# Side-chain substitutions at a nanobody interface with IacB

IacB is a bacterial protein, and the sequence used here may represent one domain of it. The binding site combines a helical region rich in phenylalanine and alanine, several strand residues, and loops carrying a run of aspartates, a methionine and a tryptophan.

Target sequence: MTTTQSAVPPNPTPAAGQPSTGPLRTLFCIGVTQDFFAADDALRATVAAAILPAFDRLGERFGVHVLGTLDDDQLMVGATTAWPWTSYILADVPDLQTASAVCGIVRDTPVGDSRLWRYLRIEARVGRPLFFGTN

Starting nanobody (VHH) sequence: EVQLVESGGGLVQPGGSLRLSCAASGFTFSRSFMGWFRQAPGQEREFVAAISSSGGSTDYSDSAEGRFTISRDNAKNTVYLQMNSLKPEDTGVYFCARLPHSLDDLLEQVWGQGTQVTVSS

Computed backbone of the complex, before any changes:
Amino acid sequence: MTTTQSAVPPNPTPAAGQPSTGPLRTLFCIGVTQDFFAADDALRATVAAAILPAFDRLGERFGVHVLGTLDDDQLMVGATTAWPWTSYILADVPDLQTASAVCGIVRDTPVGDSRLWRYLRIEARVGRPLFFGTN
Amino acid sequence: EVQLVESGGGLVQPGGSLRLSCAASGFTFSRSFMGWFRQAPGQEREFVAAISSSGGSTDYSDSAEGRFTISRDNAKNTVYLQMNSLKPEDTGVYFCARLPHSLDDLLEQVWGQGTQVTVSS
């Protein structure tokens, strides 16, 4: 696919497959692991305490702009066959390297004698704003 | 008060089958993720299977995948574990539990007495 730049307005939504001049709309999906399910109450409390500073001040630390967060602990509605994620952070990130660095939090955060990645998994869904449901 | 009461364990020969049941009370069962764990003597409890609140999604340990099926009946507040092709290494006490799927879920874990499964010739 080729993006033309000759027409006015010359800078519509960037075409797929081209370097973006704007931020990347990203959904960080965070879930728990089987080791989190197996953890006792004290260890789960330790994991919860580690999460707060690990994901604090994402704007200052990574240059992302958090648009919203969601914890799905109330009720899931709709049909799904995939194992659900626990938490979601919707953000605009400057580049793919930044998205990767945020995902790296789970490798970099100590919890007991291990790392956060033993108890949490994270992935990034990198895209663009939807063309519907915006108002 | 959260209560979980497991049943259906027993002695079975290798290759046999058992169906475990867990009756739940004291919490909103239909909003809760549920799981099964097992514990052999001298070992830590290990994860066996999990099921989402609707029953639409399941997860299994490597040792359970393909042999065990977790299911639930939200009208009866009951979760089940169908265990097929049982092996001696499946021997242990089986517990059900409410799974904390929210990251800030610090709910106290309550364990019942469990139900003994013994797989022996």

All structures and binding effects are computed rather than measured, and may be mistaken. Numbering is sequential along each chain and follows no antibody scheme. Each candidate is made by substituting binder residues in the current lead, the best design so far, and is compared with it.

## CDR3 and the surrounding binding face

Candidate 1 changes leucine 103 to tryptophan in CDR3, where the leucine rests against target Thr86 and Ser87. The substitution is predicted to be strongly deleterious. No reliable binding arrangement emerges, perhaps because the rigid indole is too large for the space beside this strand.

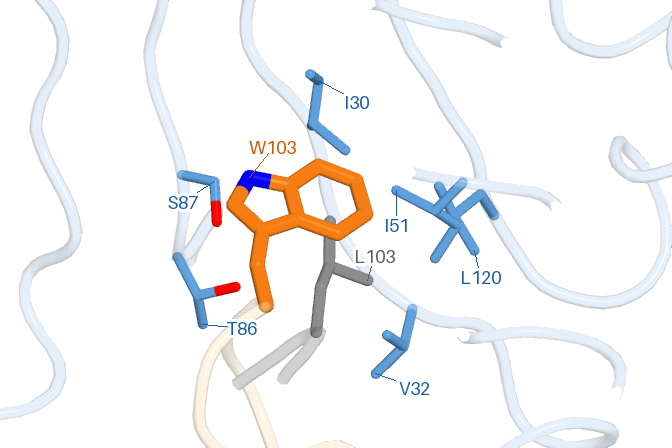
Leucine 103 to tryptophan, with the old side chain in gray, the new one in orange and target residues, including Ile30, Thr86 and Ser87, in blue. In every panel, a dashed line is a polar contact in that particular model; only those that persist from model to model count as bonds in the text.

Candidate 2 combines alanine 50 to tyrosine with threonine 58 to alanine in CDR2. Ala50 lies against target Trp83, which Thr58 only grazes. The pair is predicted to bind much worse, and its placement is uncertain. A phenol replacing a methyl group could crowd the tryptophan, although this candidate cannot separate the two changes.

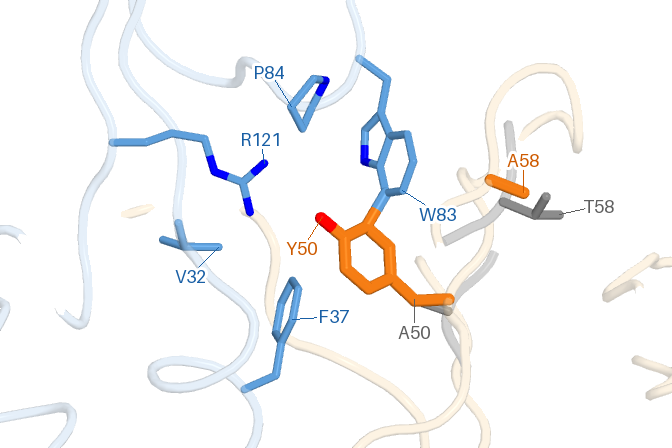
Alanine 50 to tyrosine and threonine 58 to alanine, with target Phe37, Trp83 and Pro84.

In candidate 3, leucine 99 to isoleucine and glutamine 109 to tryptophan alter CDR3 residues that contact target Phe37 and Arg44, respectively. The combination is predicted to be deleterious, and no dependable complex results. Branching nearer the backbone may spoil the fit at 99, or the indole may be a poor replacement for a polar amide.

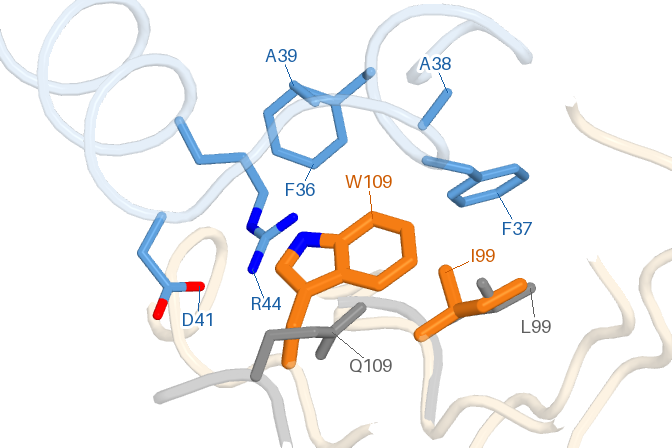
Glutamine 109 to tryptophan and leucine 99 to isoleucine, overlaid on the earlier design's pose beside target Phe37 and Arg44.

Candidate 4 carries phenylalanine 33 to leucine, aspartate 59 to lysine, histidine 101 to isoleucine and leucine 107 to phenylalanine. In CDR1, Phe33 meets target Met76, Trp83 and Pro84. Asp59 hydrogen-bonds to target Gln34 and touches Trp83, the His101 backbone bonds to target Thr86, and Leu107 brushes target Arg44. This candidate is predicted to bind much worse, with no clear orientation. Losing the aromatic ring at 33 or the hydrogen-bond acceptor at 59 could each contribute.

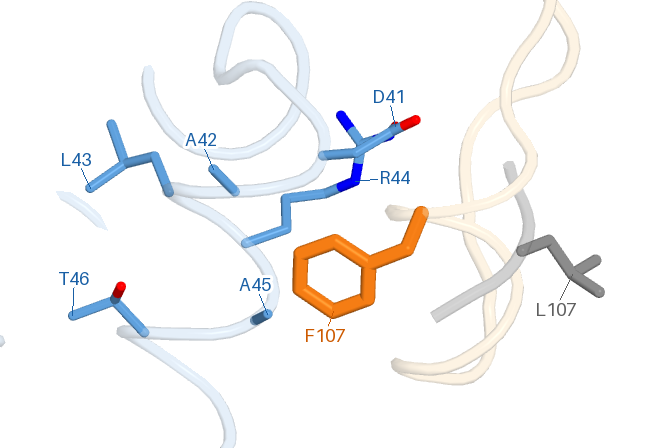
Leucine 107 to phenylalanine, overlaid on the earlier design's pose beside target Arg44 and Ala45.

Candidate 5 introduces aspartate 59 to isoleucine, proline 100 to leucine, leucine 103 to tyrosine and leucine 107 to tyrosine. Pro100 sits against target Phe36, and the other three make the contacts described above. The set is predicted to be strongly deleterious. Its interface is unresolved, but isoleucine cannot keep the side-chain bond to target Gln34, removing proline may loosen CDR3, and either tyrosine could be too bulky.

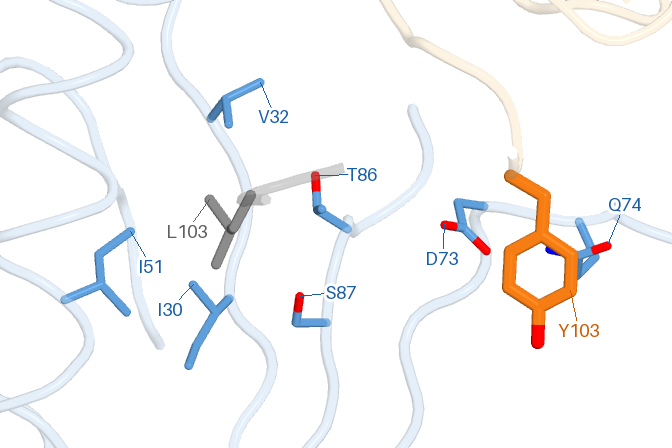
Leucine 103 to tyrosine, overlaid on the earlier design's pose near target Ile30, Thr86 and Ser87.

Candidate 6 changes only leucine 99 to methionine, at the contact with target Phe37. It is predicted to bind much worse and cannot be placed reliably. Both side chains are hydrophobic and similar in size, which suggests that leucine's branched shape matters here.

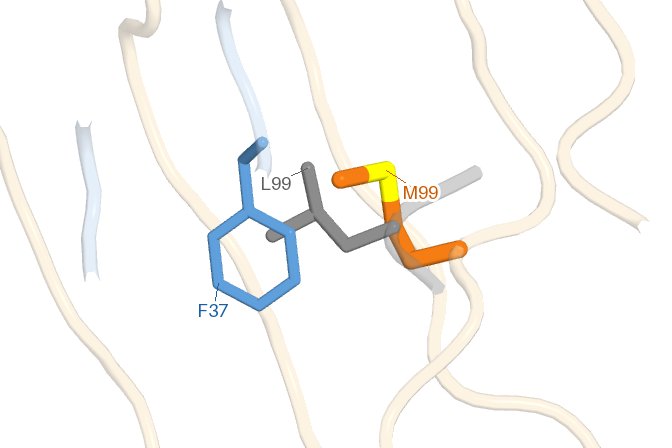
Leucine 99 to methionine, with target Phe37.

Candidate 7 combines alanine 50 to lysine, serine 57 to threonine, leucine 99 to valine and proline 100 to methionine. Ala50 and Ser57 adjoin target Trp83, and the serine also bonds to the target Ala82 backbone. Leu99 and Pro100 meet target Phe37 and Phe36, respectively. Together the substitutions are predicted to be strongly deleterious, leaving the geometry uncertain. Burying a charge at 50 or disturbing the fit to the phenylalanines might be responsible.

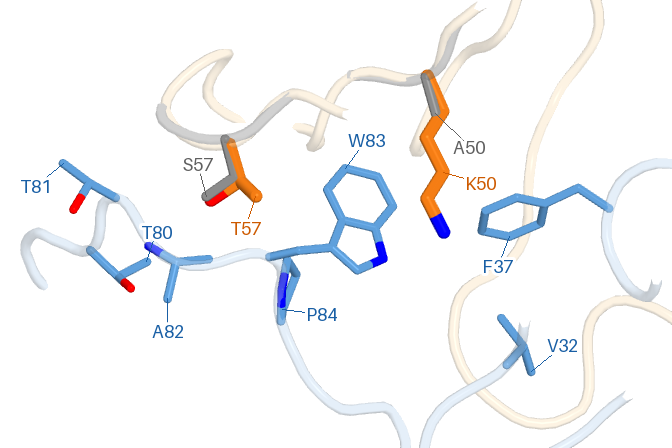
Serine 57 to threonine and alanine 50 to lysine, overlaid on the earlier design's pose near target Ala82 and Trp83.

Candidate 8 carries leucine 99 to tyrosine, histidine 101 to arginine, aspartate 104 to leucine and leucine 107 to glycine. Leu99 and His101 contact target Phe37 and Thr86, Asp104 lies near the similarly charged target Asp71 and Asp73, and Leu107 skims target Arg44. The variant is predicted to bind much worse, and its contacts cannot be assigned. Any relief of repulsion may be outweighed by added bulk at 99 and 101 or by glycine's flexibility.

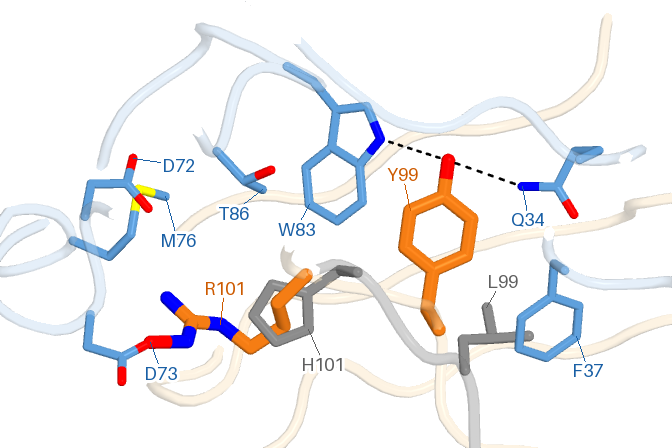
Histidine 101 to arginine and leucine 99 to tyrosine, with target Phe37, Asp72 and Thr86.

In candidate 9, leucine 99 to tyrosine accompanies glutamine 109 to arginine, at the contacts with target Phe37 and Arg44. The pair is predicted to be strongly deleterious and yields no trustworthy complex. Tyrosine may overfill the leucine's space, while arginine would bring two positive charges together.

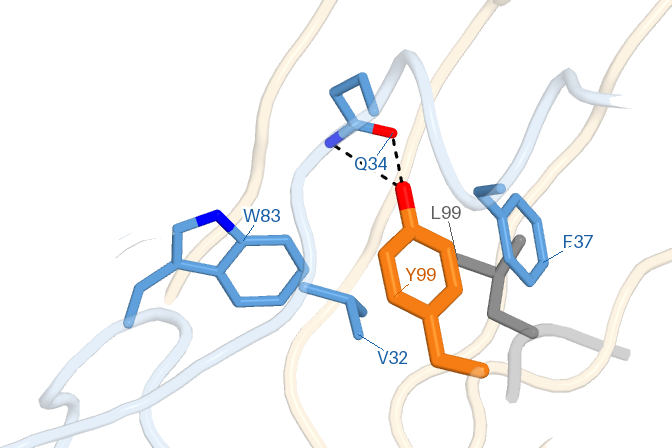
Leucine 99 to tyrosine, with target Val32, Gln34, Phe37 and Trp83.

Candidate 10 changes glutamate 108 to asparagine, at a CDR3 position with no persistent target contact. It is predicted to bind much worse, without a settled binding mode. The contacts do not explain this result, though an effect on loop shape is possible. The starting design remains the current lead.

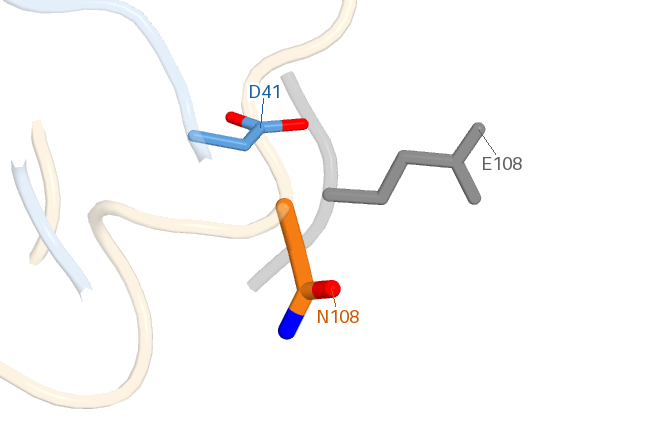
Glutamate 108 to asparagine, overlaid on the earlier design's pose with target Asp41.

## CDR2 and the target's Trp83 loop

Candidate 11 changes serine 57 to alanine, where the serine touches target Trp83 and hydrogen-bonds to the target Ala82 backbone. The substitution is predicted to be beneficial, and this candidate becomes the current lead. Ala57 keeps the tryptophan contact and loses the bond. The hydroxyl may have gained less from that bond than it cost to remove from water.

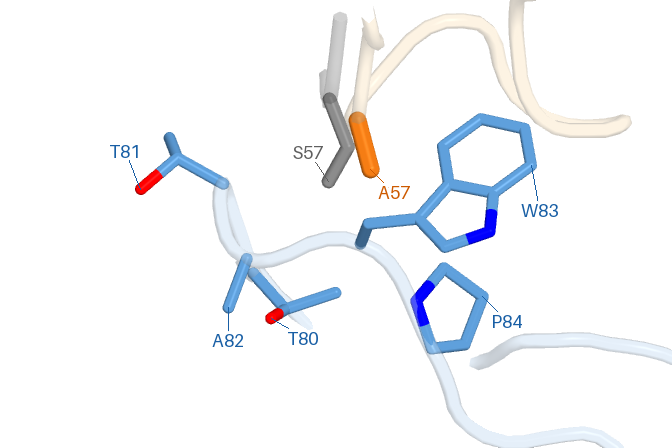
Serine 57 to alanine, with target Ala82, Trp83 and Pro84.

Candidate 12 changes threonine 58 to alanine, at the fringe of target Trp83. The effect is predicted to be neutral, and the current lead keeps its threonine. Ala58 remains peripheral, while Ala57 gains a contact with target Thr81 and the Asp104 backbone bonds to target Asp71, with no evident net benefit. This tolerance points to Tyr50 as the likelier problem in candidate 2, although the backgrounds differ at position 57.

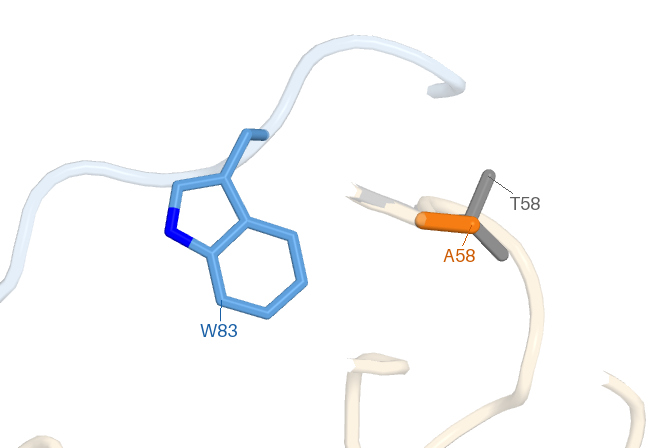
Threonine 58 to alanine, with target Trp83.

Candidate 13 pairs phenylalanine 33 to isoleucine with alanine 57 to tryptophan. Both original residues touch target Trp83, and Phe33 also reaches target Met76 and Pro84. The pair is predicted to bind much worse. Trp57 still meets target Trp83, but Ala50 loses that contact and Ile33 has no stable partner. New contacts from His101 to target Asp73 and from Leu103 to target Phe36 apparently cannot compensate for the disrupted cluster.

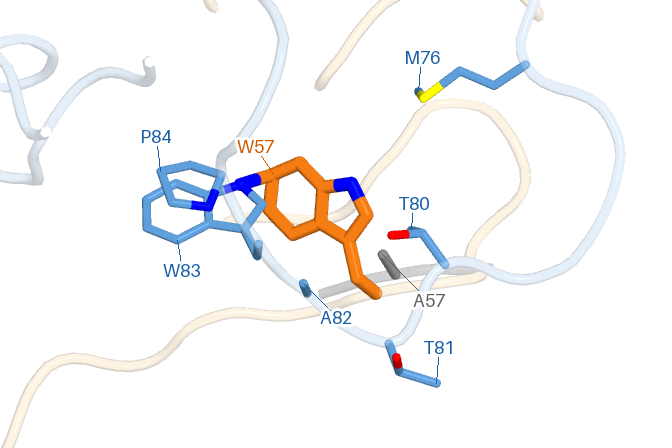
Alanine 57 to tryptophan, with target Met76, Trp83 and Pro84.

## The target's acidic loop and its neighbors

Candidate 14 combines leucine 99 to methionine with histidine 101 to phenylalanine. In the current lead, Leu99 contacts target Phe37, while His101 bonds to the backbones of target Asp72 and Trp85 and lies against target Pro84 and Thr86. The combination is predicted to be strongly deleterious, with no reliable placement. A phenyl ring cannot reproduce histidine's side-chain hydrogen bonds, but candidate 6 suggests that methionine alone could explain the loss.

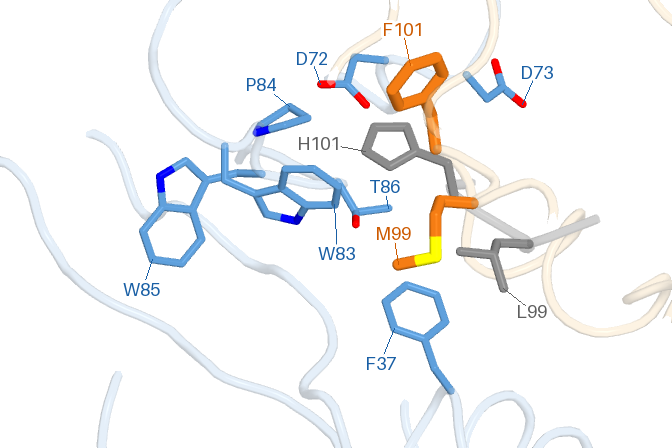
Histidine 101 to phenylalanine and leucine 99 to methionine, with target Phe37, Asp72 and Trp85.

Candidate 15 makes histidine 101 to tyrosine and glutamine 109 to asparagine substitutions. His101 bridges the same target backbones, and Gln109 bonds to the target Phe37 backbone while touching that residue and target Arg44. This candidate is predicted to bind much worse, and its interface is ill defined. Tyrosine may be too long for the histidine's site, or asparagine too short to reach its partner.

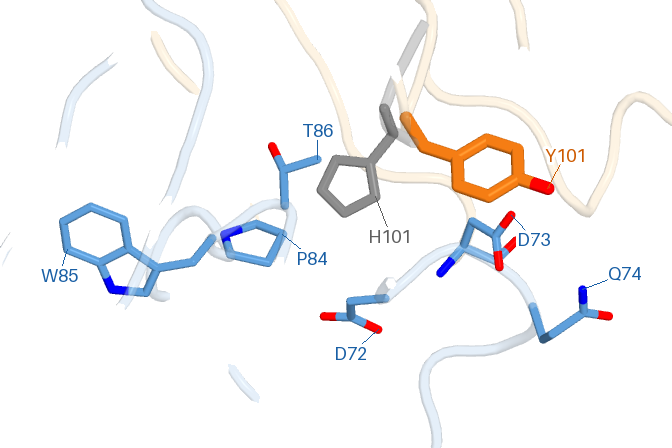
Histidine 101 to tyrosine, overlaid on the earlier design's pose near target Asp72, Trp85 and Thr86.

Candidate 16 combines serine 52 to threonine with aspartate 104 to serine. In CDR2, Ser52 makes only glancing contact with target Met76 and Trp83, while Asp104 sits near the negative charge of target Asp71. The pair is predicted to bind better, and both substitutions join Ala57 in the current lead. Thr52 rests against target Trp83 and Pro84, and Ser104 bonds to target Asp71 through both backbone and side chain. An added methyl group and relief of repulsion are both plausible causes, and their shares cannot be separated.

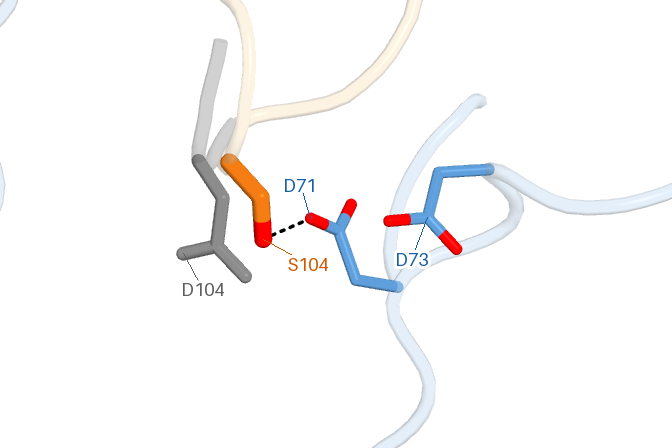
Aspartate 104 to serine, with target Asp71 and Asp73.

Candidate 17 carries arginine 31 to lysine, serine 54 to asparagine, serine 102 to threonine and aspartate 105 to asparagine. Arg31 grazes target Gln74, Ser102 bonds to target Asp71 and touches target Asp73, and the other two lack consistent contacts. The set is predicted to be beneficial and is carried forward. Lys31 hydrogen-bonds to target Gln74, Asn54 meets target Met76, Thr102 trades the serine's bond for contact along target Asp71 to Asp73, and Asn105 brushes target Asp73. Elsewhere, Phe33 and His101 gain contact with target Thr86 and Leu103 with target Ile30, while Leu107 leaves target Arg44. Broader contact and less negative charge near the aspartates may both help, but no substitution is isolated.

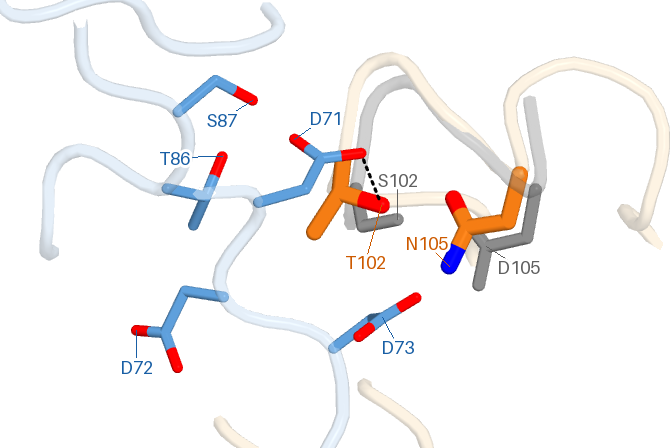
Serine 102 to threonine and aspartate 105 to asparagine, with target Asp71, Asp72 and Asp73.

## The interface as a whole

Candidate 17 is the best design overall and is predicted to bind much better than the start. It differs by Lys31, Thr52, Asn54, Ala57, Thr102, Ser104 and Asn105.

Final sequence: EVQLVESGGGLVQPGGSLRLSCAASGFTFSKSFMGWFRQAPGQEREFVAAITSNGGATDYSDSAEGRFTISRDNAKNTVYLQMNSLKPEDTGVYFCARLPHTLSNLLEQVWGQGTQVTVSS

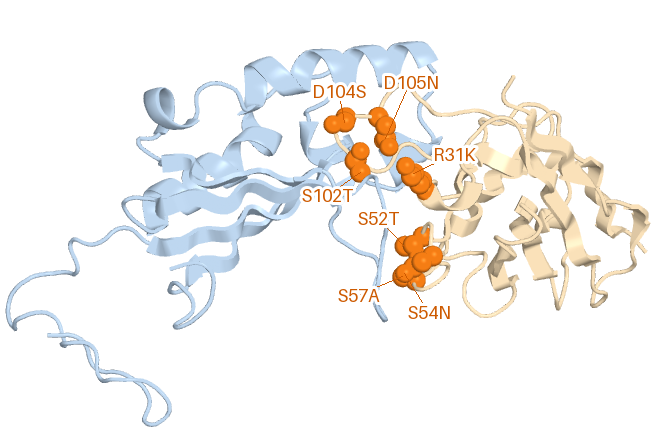
The final complex, with the target in pale blue, the binder in pale orange and side chains that differ from the start as orange spheres.

Around target Met76, Trp83 and Pro84, the predictions favor an aromatic binder Phe33 supported by compact side chains at 50, 52 and 57. Binder Asp59 and the Tyr60 backbone hydrogen-bond to target Gln34, while the binder's framework Phe37 and Phe47 cover the helical region.

In CDR3, they favor keeping Leu99 and Pro100 against target Phe37 and Phe36, and Leu103 among target Ile30, Ile51 and Leu120. Binder Leu106 and Leu107 extend this nonpolar surface to target Ala48, and His101 and Gln109 supply hydrogen bonds to the target backbone. Beside target Asp71 to Asp73, the favored combination is small, uncharged and polar at binder positions 102, 104 and 105.

The predictions argue most directly against methionine at 99, tryptophan at 103 and asparagine at 108, each tested alone. Combined substitutions also suggest avoiding bulk at 50, replacement of Phe33 or His101, and negative charge facing the acidic loop. Overall, they favor preserving the shape of the hydrophobic contacts and making modest changes in size and charge around them.